# Designing a nanobody against an EF-Tu/EF1A C-terminal domain protein

A glutamate sits on a strand of this target, close to a hydrophobic patch of leucine and isoleucine. The target is a translation elongation factor EFTu/EF1A C-terminal domain-containing protein from Alteromonas, possibly just one domain of it, and the binder is a nanobody. All structures and binding effects here are computed rather than measured, so they may be mistaken.

Target sequence: MPVMRVLVTMVDFEFISFERLIEFGLHTVPKHQHSSYRSGIRPNHWVRENQYTVIGQIDFIDCDRLASGQSCKAICSFYAPKEDEKLFTPGFKWDIGEATKIIGYGKVVSE

Starting nanobody: QVQLQESGGGLVQAGGSLRLSCAASGNTDGIRNMGWYRQAPGKEREFVAAIVRDGSTIYADSVKGRFTISRDNAKNTVYLQMNSLKPEDTAVYYCASIPPYYWGQGTQVTVSS

The two are predicted to dock like this:
Amino acid sequence: MPVMRVLVTMVDFEFISFERLIEFGLHTVPKHQHSSYRSGIRPNHWVRENQYTVIGQIDFIDCDRLASGQSCKAICSFYAPKEDEKLFTPGFKWDIGEATKIIGYGKVVSE
Amino acid sequence: QVQLQESGGGLVQAGGSLRLSCAASGNTDGIRNMGWYRQAPGKEREFVAAIVRDGSTIYADSVKGRFTISRDNAKNTVYLQMNSLKPEDTAVYYCASIPPYYWGQGTQVTVSS
């Protein structure tokens, strides 16, 4: 099934690549729903809430695997509309999901 | 194929300084982010510092204020300036790309009391 998105006009977008230092955290879930994640995942990033998602690869810096309720520092490599780059200032936080389920969050490192 | 080569390790007294270098050679066009990791005997490898393509940096809490990562893009070289060294900094130091497709061979840093 394709991911549902808010309609966006194709004519006006310029896409760029950029990287950000982030905290990547997984929400706490019941034990029977536990998954662990390794570096290099490419989840959906809901950076403009319900309007659309962008894809960004998350490469973990200070952990090997991430389990329920844990967080680590990472580099996220985005390919996104140019206008979205300015959102990624220190402290900006967004939902991260896989398929149709929100699994956690990203937050730009404020240091 | 990319090769990463560390240099600058050695023996130093506590309170001293060392500067590590990591030179990248080969097809380096796709290397955007670099990091330093270290591994002490009997311990797992741990993160030390990273530098992103845009020049932003991040450090492990244990080294903040003492270590500085920097990069010379013209030379494809990343540096780790290590000041106020402590015996607990003793480890083999590795540079790596991020994502970690490429690793150097490691350079030994030994800090004596």

Numbering runs sequentially along each chain, without an antibody scheme. Mutated residues always belong to the binder, and the partners they touch belong to the target. Each variant is compared with the parent sequence, the best design up to that point.

## The CDRs around target Glu19 and Ile75

The first variant combines Arg53→Lys, Asp54→Gln and Ser56→Met in CDR2. Arg53 forms a salt bridge with target Glu19 and hydrogen-bonds to the Ser17 backbone, while Asp54 grazes Glu19 and Arg20, and Ser56 grazes Leu21. Predicted affinity falls. The pose shifts, and although Gln54 hydrogen-bonds to Glu19 and Met56 lies against Arg20, Lys53 finds no stable partner. Lysine keeps the charge but probably cannot reproduce arginine's spread of hydrogen bonds.

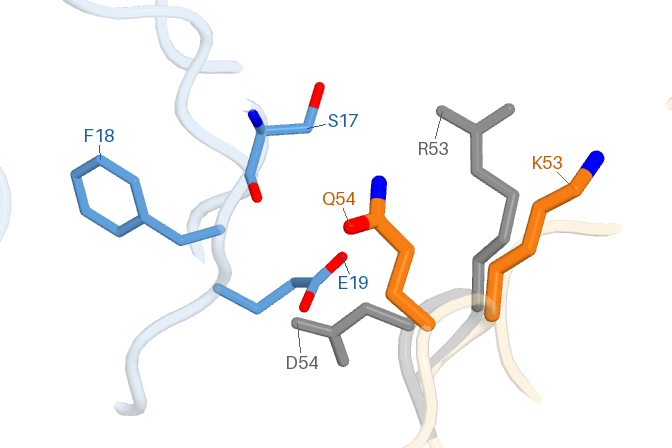
Asp54→Gln and Arg53→Lys near target Ser17, Phe18 and Glu19 (blue), with old side chains (gray) overlaid on the new pose (new side chains orange). Each close-up shows one of several predicted models, with close polar atoms joined by dashes; the discussion ignores those that don't recur across predictions.

Next come Arg32→Ile, Ser56→Gly and Ile98→Thr. Arg32 in CDR1 also pairs with Glu19, Ser56 skims Leu21, and Ile98 in CDR3 rests on Ile75. This is expected to be a weaker binder. Ile32 lies against Glu19 and Ile75, but Gly56 touches nothing steadily and Thr98 only brushes Asp59. The new packing apparently cannot repay a lost salt bridge and a lost hydrophobic contact.

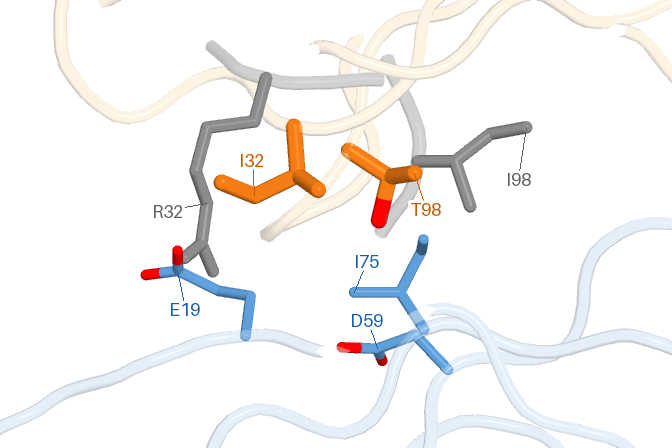
Arg32→Ile and Ile98→Thr by target Glu19, Asp59 and Ile75, with the old binder overlaid on the new pose.

Arg32→Ser and Tyr101→Gly replace that CDR1 partner of Glu19 and a CDR3 tyrosine that skims target Gln57. Predicted affinity is much lower. Neither new residue holds a contact, and Arg53 stops packing against Glu19. The missing charge may matter, as may the extra flexibility glycine gives CDR3.

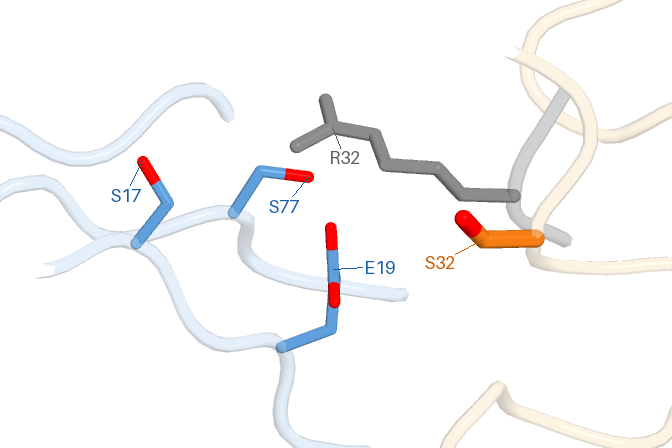
Arg32→Ser beside target Ser17, Glu19 and Ser77.

Asn33→Ser and Ile98→Val shorten two residues that lie against Ile75. The pair is predicted to be severely damaging. No reliable binding mode emerges, perhaps because the smaller side chains leave the isoleucine poorly covered.

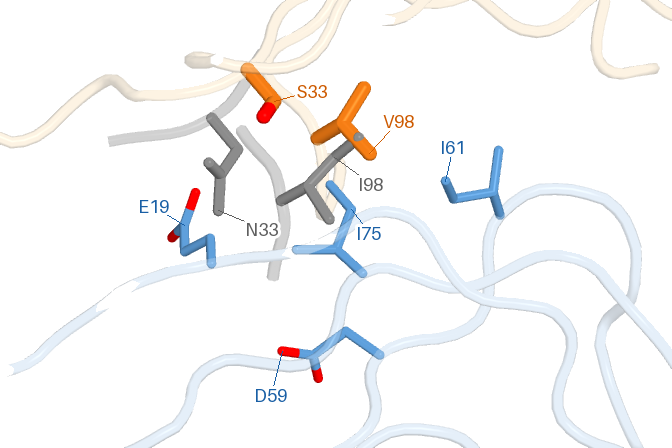
Ile98→Val and Asn33→Ser with target Glu19, Asp59, Ile61 and Ile75.

Asn33→Trp and Ile98→Leu alter the same Ile75 contacts, joined by Asp54→Ser at the fringe of Glu19 and Arg20. Predicted affinity falls steeply. The nanobody's placement is uncertain, so crowding by tryptophan is only a guess.

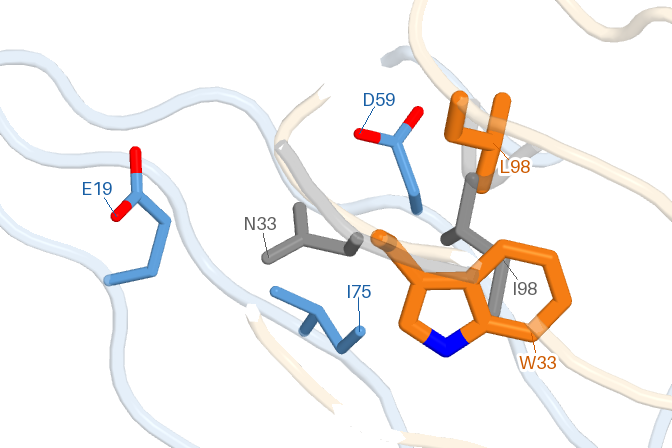
Asn33→Trp and Ile98→Leu, overlaid on the parent's pose, near target Glu19, Asp59 and Ile75.

Arg32→Ser, Asn33→Arg and Tyr101→Glu move the CDR1 arginine one position along, from the Glu19 partner to the Ile75 contact, and replace the tyrosine near Gln57. The result is expected to be a far weaker binder. Arg33 looks well placed, bridging to Glu19 and Asp59, lying on Ile75 and hydrogen-bonding to Ser77. However, Arg53 loses its own salt bridge with Glu19, suggesting that the new arginine competes with it.

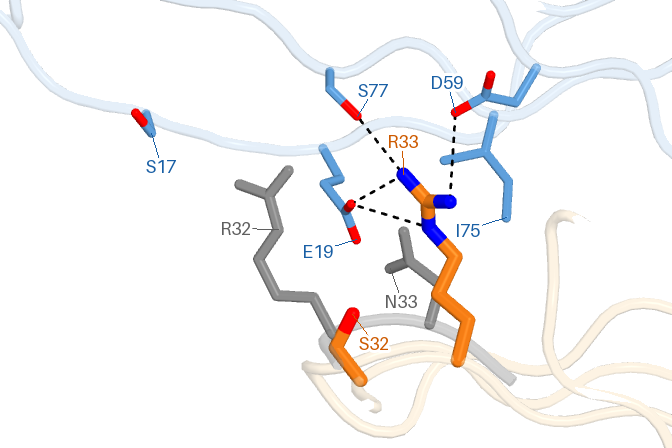
Asn33→Arg and Arg32→Ser among target Ser17, Glu19, Asp59, Ile75 and Ser77.

Arg32→Glu, Ile58→Leu and Ile98→Val change residues that touch, respectively, Glu19, the Leu21 and Lys73 pair, and Ile75. Predicted affinity is far lower. Leu58 extends its contacts to Ile61, where Val98 also settles, and Tyr101 hydrogen-bonds to Asp59, but binder Asn33 and Val52 leave Ile75. Glu32 now sits near Glu19, so repulsion plausibly contributes.

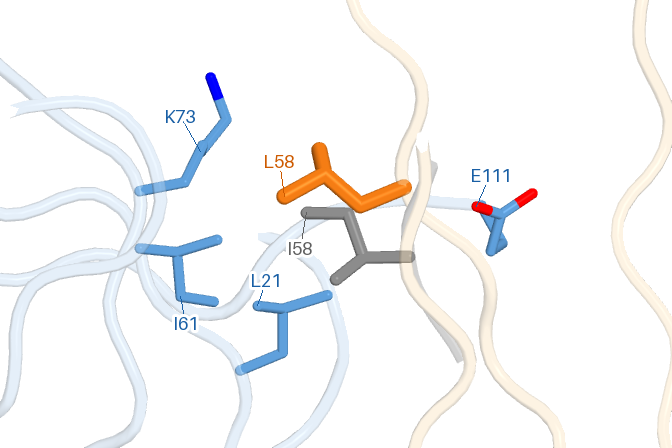
Ile58→Leu with target Leu21, Ile61, Lys73 and Glu111.

Asn33→Phe, Arg53→Asn and Asp54→Asn affect an Ile75 contact, the link to Glu19 and Ser17, and its loosely engaged neighbor. Together they are predicted to be very damaging. The complex cannot be modelled with confidence. Asparagine lacks arginine's reach and charge, though the bulky phenylalanine could also be responsible.

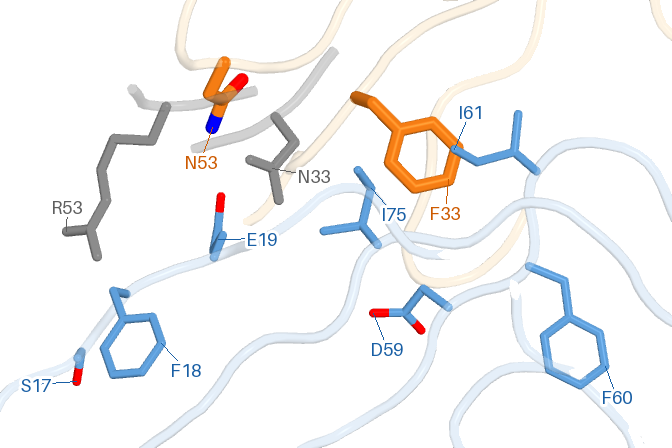
Asn33→Phe and Arg53→Asn near target Ser17, Glu19, Asp59 and Ile75.

Arg53→Ala and Tyr101→Lys replace the side chain paired with Glu19 and the one skimming Gln57. Predicted affinity falls sharply, and no convincing pose remains. Alanine cannot form the salt bridge, a likely cause, although the tyrosine is lost too.

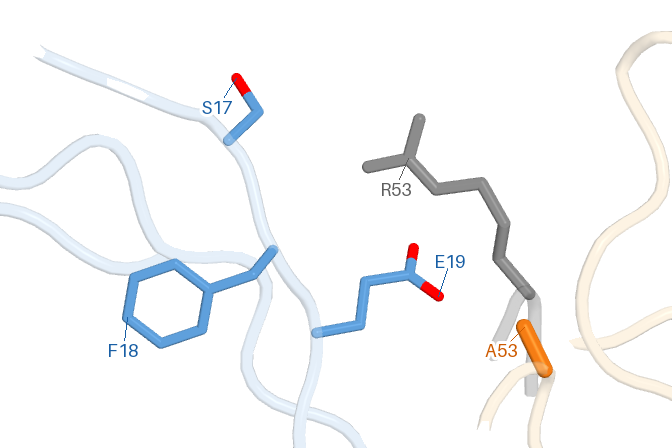
Arg53→Ala facing target Ser17, Phe18 and Glu19.

Val52 nestles among target Glu19, Leu21 and Ile75, and Ile98 also touches Ile75. With Val52→Ser and Ile98→Val, the nanobody is expected to be a much weaker binder. Its position becomes unclear, plausibly because both mutations remove nonpolar surface from the hydrophobic patch.

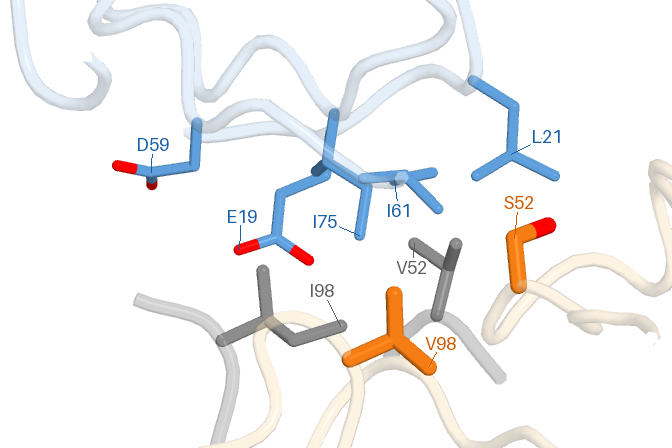
Val52→Ser and Ile98→Val around target Glu19, Leu21, Asp59, Ile61 and Ile75.

Arg32→Lys, Asn33→Glu and Pro99→Glu change contacts with Glu19, Ile75 and Asp59, in that order. Predicted affinity is greatly reduced. There is no trustworthy pose to inspect, but adding carboxylates near the acidic Glu19 and Asp59 would probably cause repulsion.

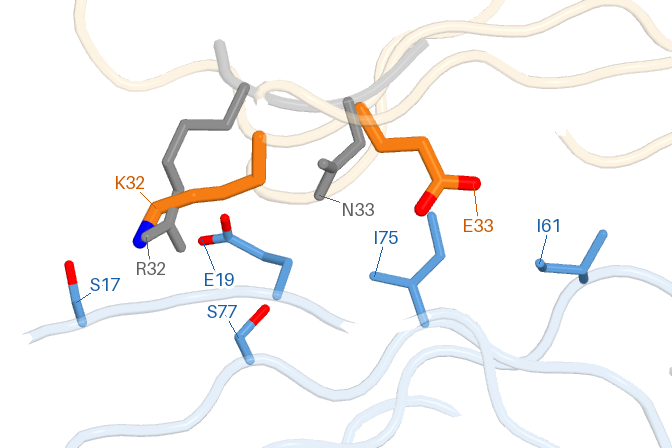
Asn33→Glu and Arg32→Lys, overlaid on the parent's pose, near target Ser17, Glu19, Ile61, Ile75 and Ser77.

## CDR2 along target Leu21 and Lys73

Ser56→His and Thr57→Ser alter two residues that only brush Leu21. Predicted affinity is lower. His56 has no lasting partner, and Ser57 grazes Leu21 and Glu111. These minor contact changes do not explain the result.

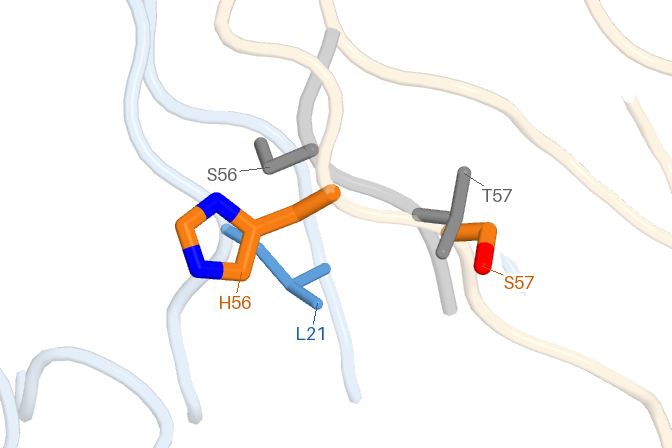
Thr57→Ser and Ser56→His beside target Leu21.

Asp54→Ser replaces the residue at the edge of Glu19 and Arg20, and Ile58→Asp the one lying on Leu21 and Lys73. Predicted affinity rises, and this becomes the parent sequence. Asp58 keeps both contacts and adds a salt bridge with Lys73, while binder Phe47 gains contact with Lys73 and Ile98 with Ile61. Ser54 touches nothing steadily, but removing an acid near Glu19 may also help, so the credit cannot be divided.

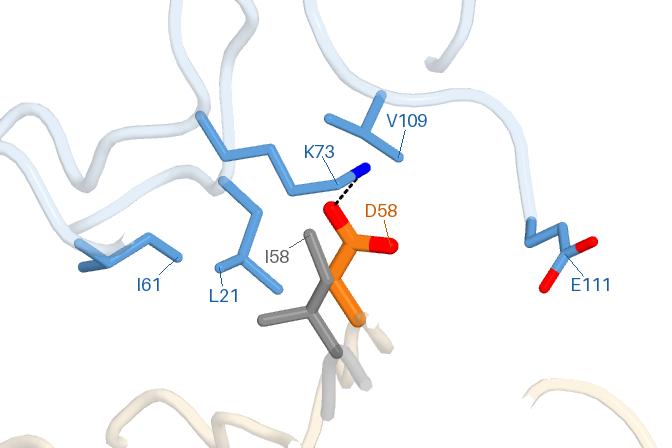
Ile58→Asp among target Leu21, Ile61, Lys73, Val109 and Glu111.

On this new parent, Asn33→Met, Asp58→Gln and Pro99→His change the residues on Ile75, Lys73 and Asp59. The combination is predicted to be highly damaging, and the binding mode is unresolved. Glutamine cannot keep the salt bridge, and replacing proline may loosen CDR3.

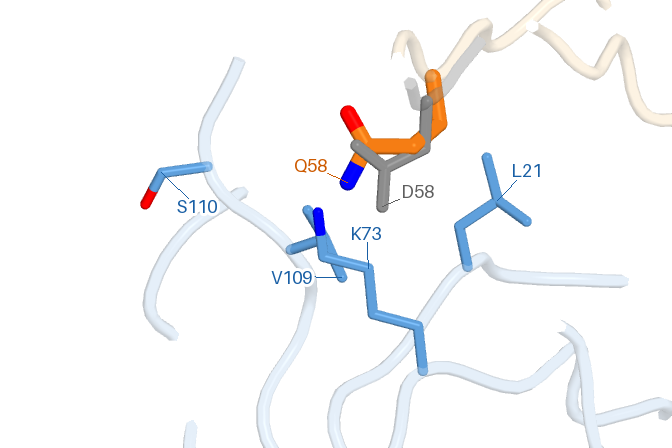
Asp58→Gln near target Leu21, Lys73, Val109 and Ser110.

## The hydrophobic patch and its rim

Arg32→Asn, Asn33→Leu and Ile98→Leu replace a Glu19 salt bridge partner, an Ile75 contact, and the residue now spanning Ile61 and Ile75. Predicted affinity drops a long way. No dependable pose is found. The lost charge could matter, or leucine's branching may fit poorly around Ile75.

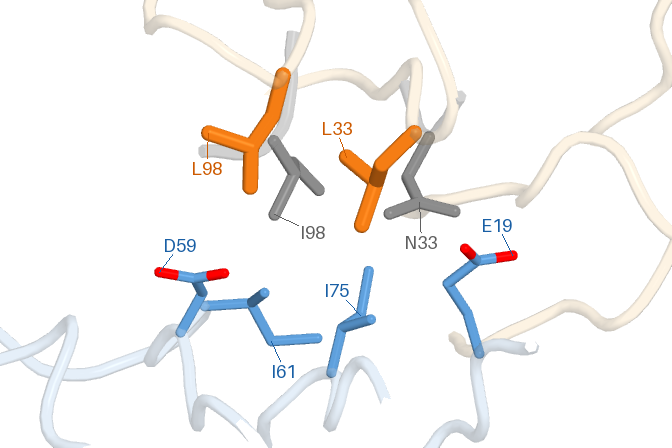
Ile98→Leu and Asn33→Leu, overlaid on the parent's pose, with target Glu19, Asp59, Ile61 and Ile75.

Val52→Ile, Thr57→Ala and Pro100→Lys come next. Val52 touches Glu19, Leu21 and Ile75, Thr57 skims Leu21, and Pro100 has no regular partner. This set is predicted to be advantageous and is carried forward as the parent sequence. Ile52 keeps valine's contacts and reaches Arg20, Lys100 forms a salt bridge with Asp64 in a target loop, and Ala57 remains peripheral. Binder Ala50 now meets Ile61 as Ile98 leaves it. Fuller packing and the added charge pair are both plausible causes.

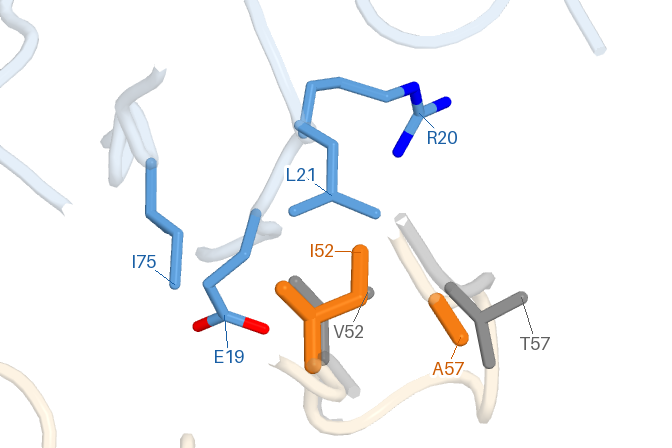
Val52→Ile and Thr57→Ala by target Glu19, Arg20, Leu21 and Ile75.

Asn33→Gln lengthens the amide on Ile75, and Lys100→Tyr replaces the partner of Asp64. A weaker binder is expected. Gln33 stays on Ile75, and Tyr101 gains hydrogen bonds to target Ser39 and the Phe60 backbone. But Tyr100 finds no partner, Ala50 leaves Ile61, and Arg53 loses a hydrogen bond to Ser17. The missing salt bridge probably contributes.

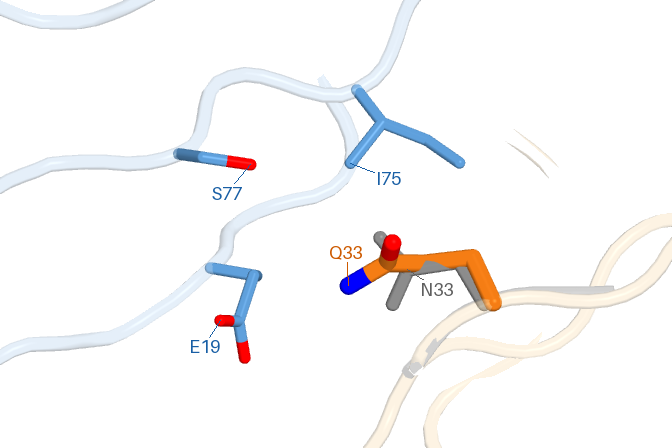
Asn33→Gln near target Glu19, Ile75 and Ser77.

Ser56→Lys and Tyr59→Trp enlarge residues that graze Leu21 and Lys73, respectively. They are predicted to be tolerated, with affinity about unchanged, and the parent sequence stays. Both new side chains remain marginal, so their extra bulk probably points toward solvent.

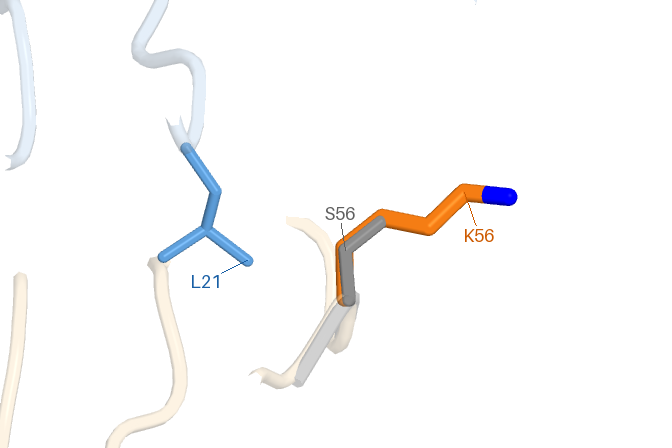
Ser56→Lys beside target Leu21.

Arg32→Lys, Ala50→Val and Pro99→Lys change a residue that now only brushes Glu19, plus those lying on Ile61 and Asp59. Predicted affinity falls. Lys32 has no steady contact, and Lys99 lies against Asp59 without forming a salt bridge. Val50 touches Leu21 as well as Ile61, but Asp58 leaves Leu21 and Arg53 loses a hydrogen bond to Ser17, hinting that valine nudges CDR2 out of place.

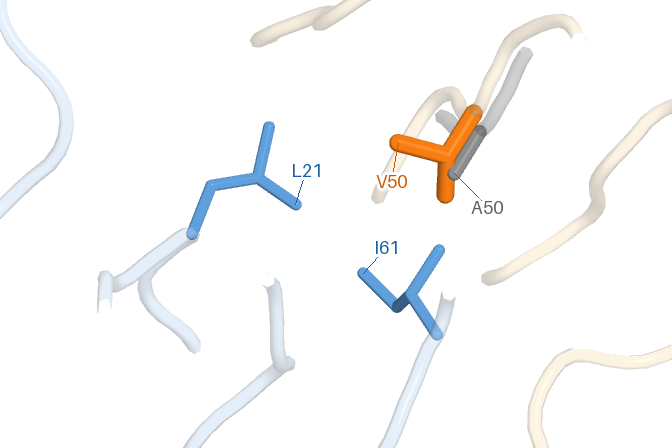
Ala50→Val against target Leu21 and Ile61.

## The whole interface

The best design carries Val52→Ile, Asp54→Ser, Thr57→Ala, Ile58→Asp and Pro100→Lys. Its interface is confidently modelled, and it is expected to be a much stronger binder than the starting nanobody.

Final sequence: QVQLQESGGGLVQAGGSLRLSCAASGNTDGIRNMGWYRQAPGKEREFVAAIIRSGSADYADSVKGRFTISRDNAKNTVYLQMNSLKPEDTAVYYCASIPKYYWGQGTQVTVSS

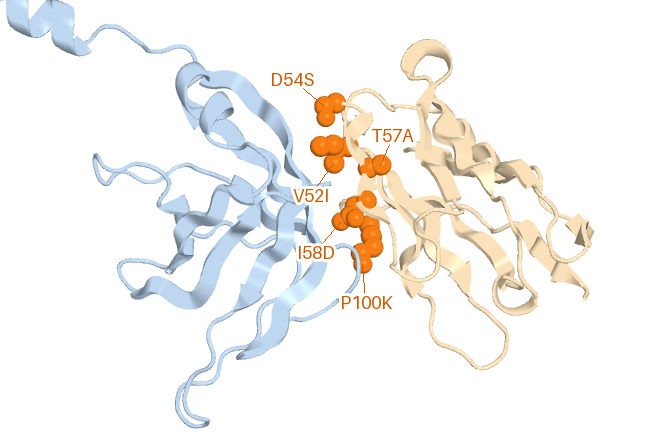
The final complex, with the target pale blue, the binder pale orange, and side chains that differ from the start as orange spheres.

The predictions favor a hydrophobic center ringed by complementary charges. Binder Ile52 covers target Leu21 and Ile75, with Asn33 and Ile98 also on Ile75. Phe47 and a small Ala50 meet Ile61, whose backbone hydrogen-bonds to framework Tyr37, and Pro99 rests on Asp59. Around this center, the favored residues are arginine at binder position 53 for Glu19 and Ser17, an acid at 58 for Lys73, and lysine at 100 for Asp64. Positions 56 and 59 are peripheral and can accept some larger side chains.

The predictions argue against acids facing Glu19 or Asp59, smaller or polar residues at 52 and 98, and new contacts that displace Arg53. Every variant that replaces Arg32, Asn33, Arg53, Ile98 or Pro99 has lower predicted affinity. Since mutations always come in groups, these are patterns rather than isolated effects, but they favor keeping those residues while filling out the central packing and pairing the charges at the rim.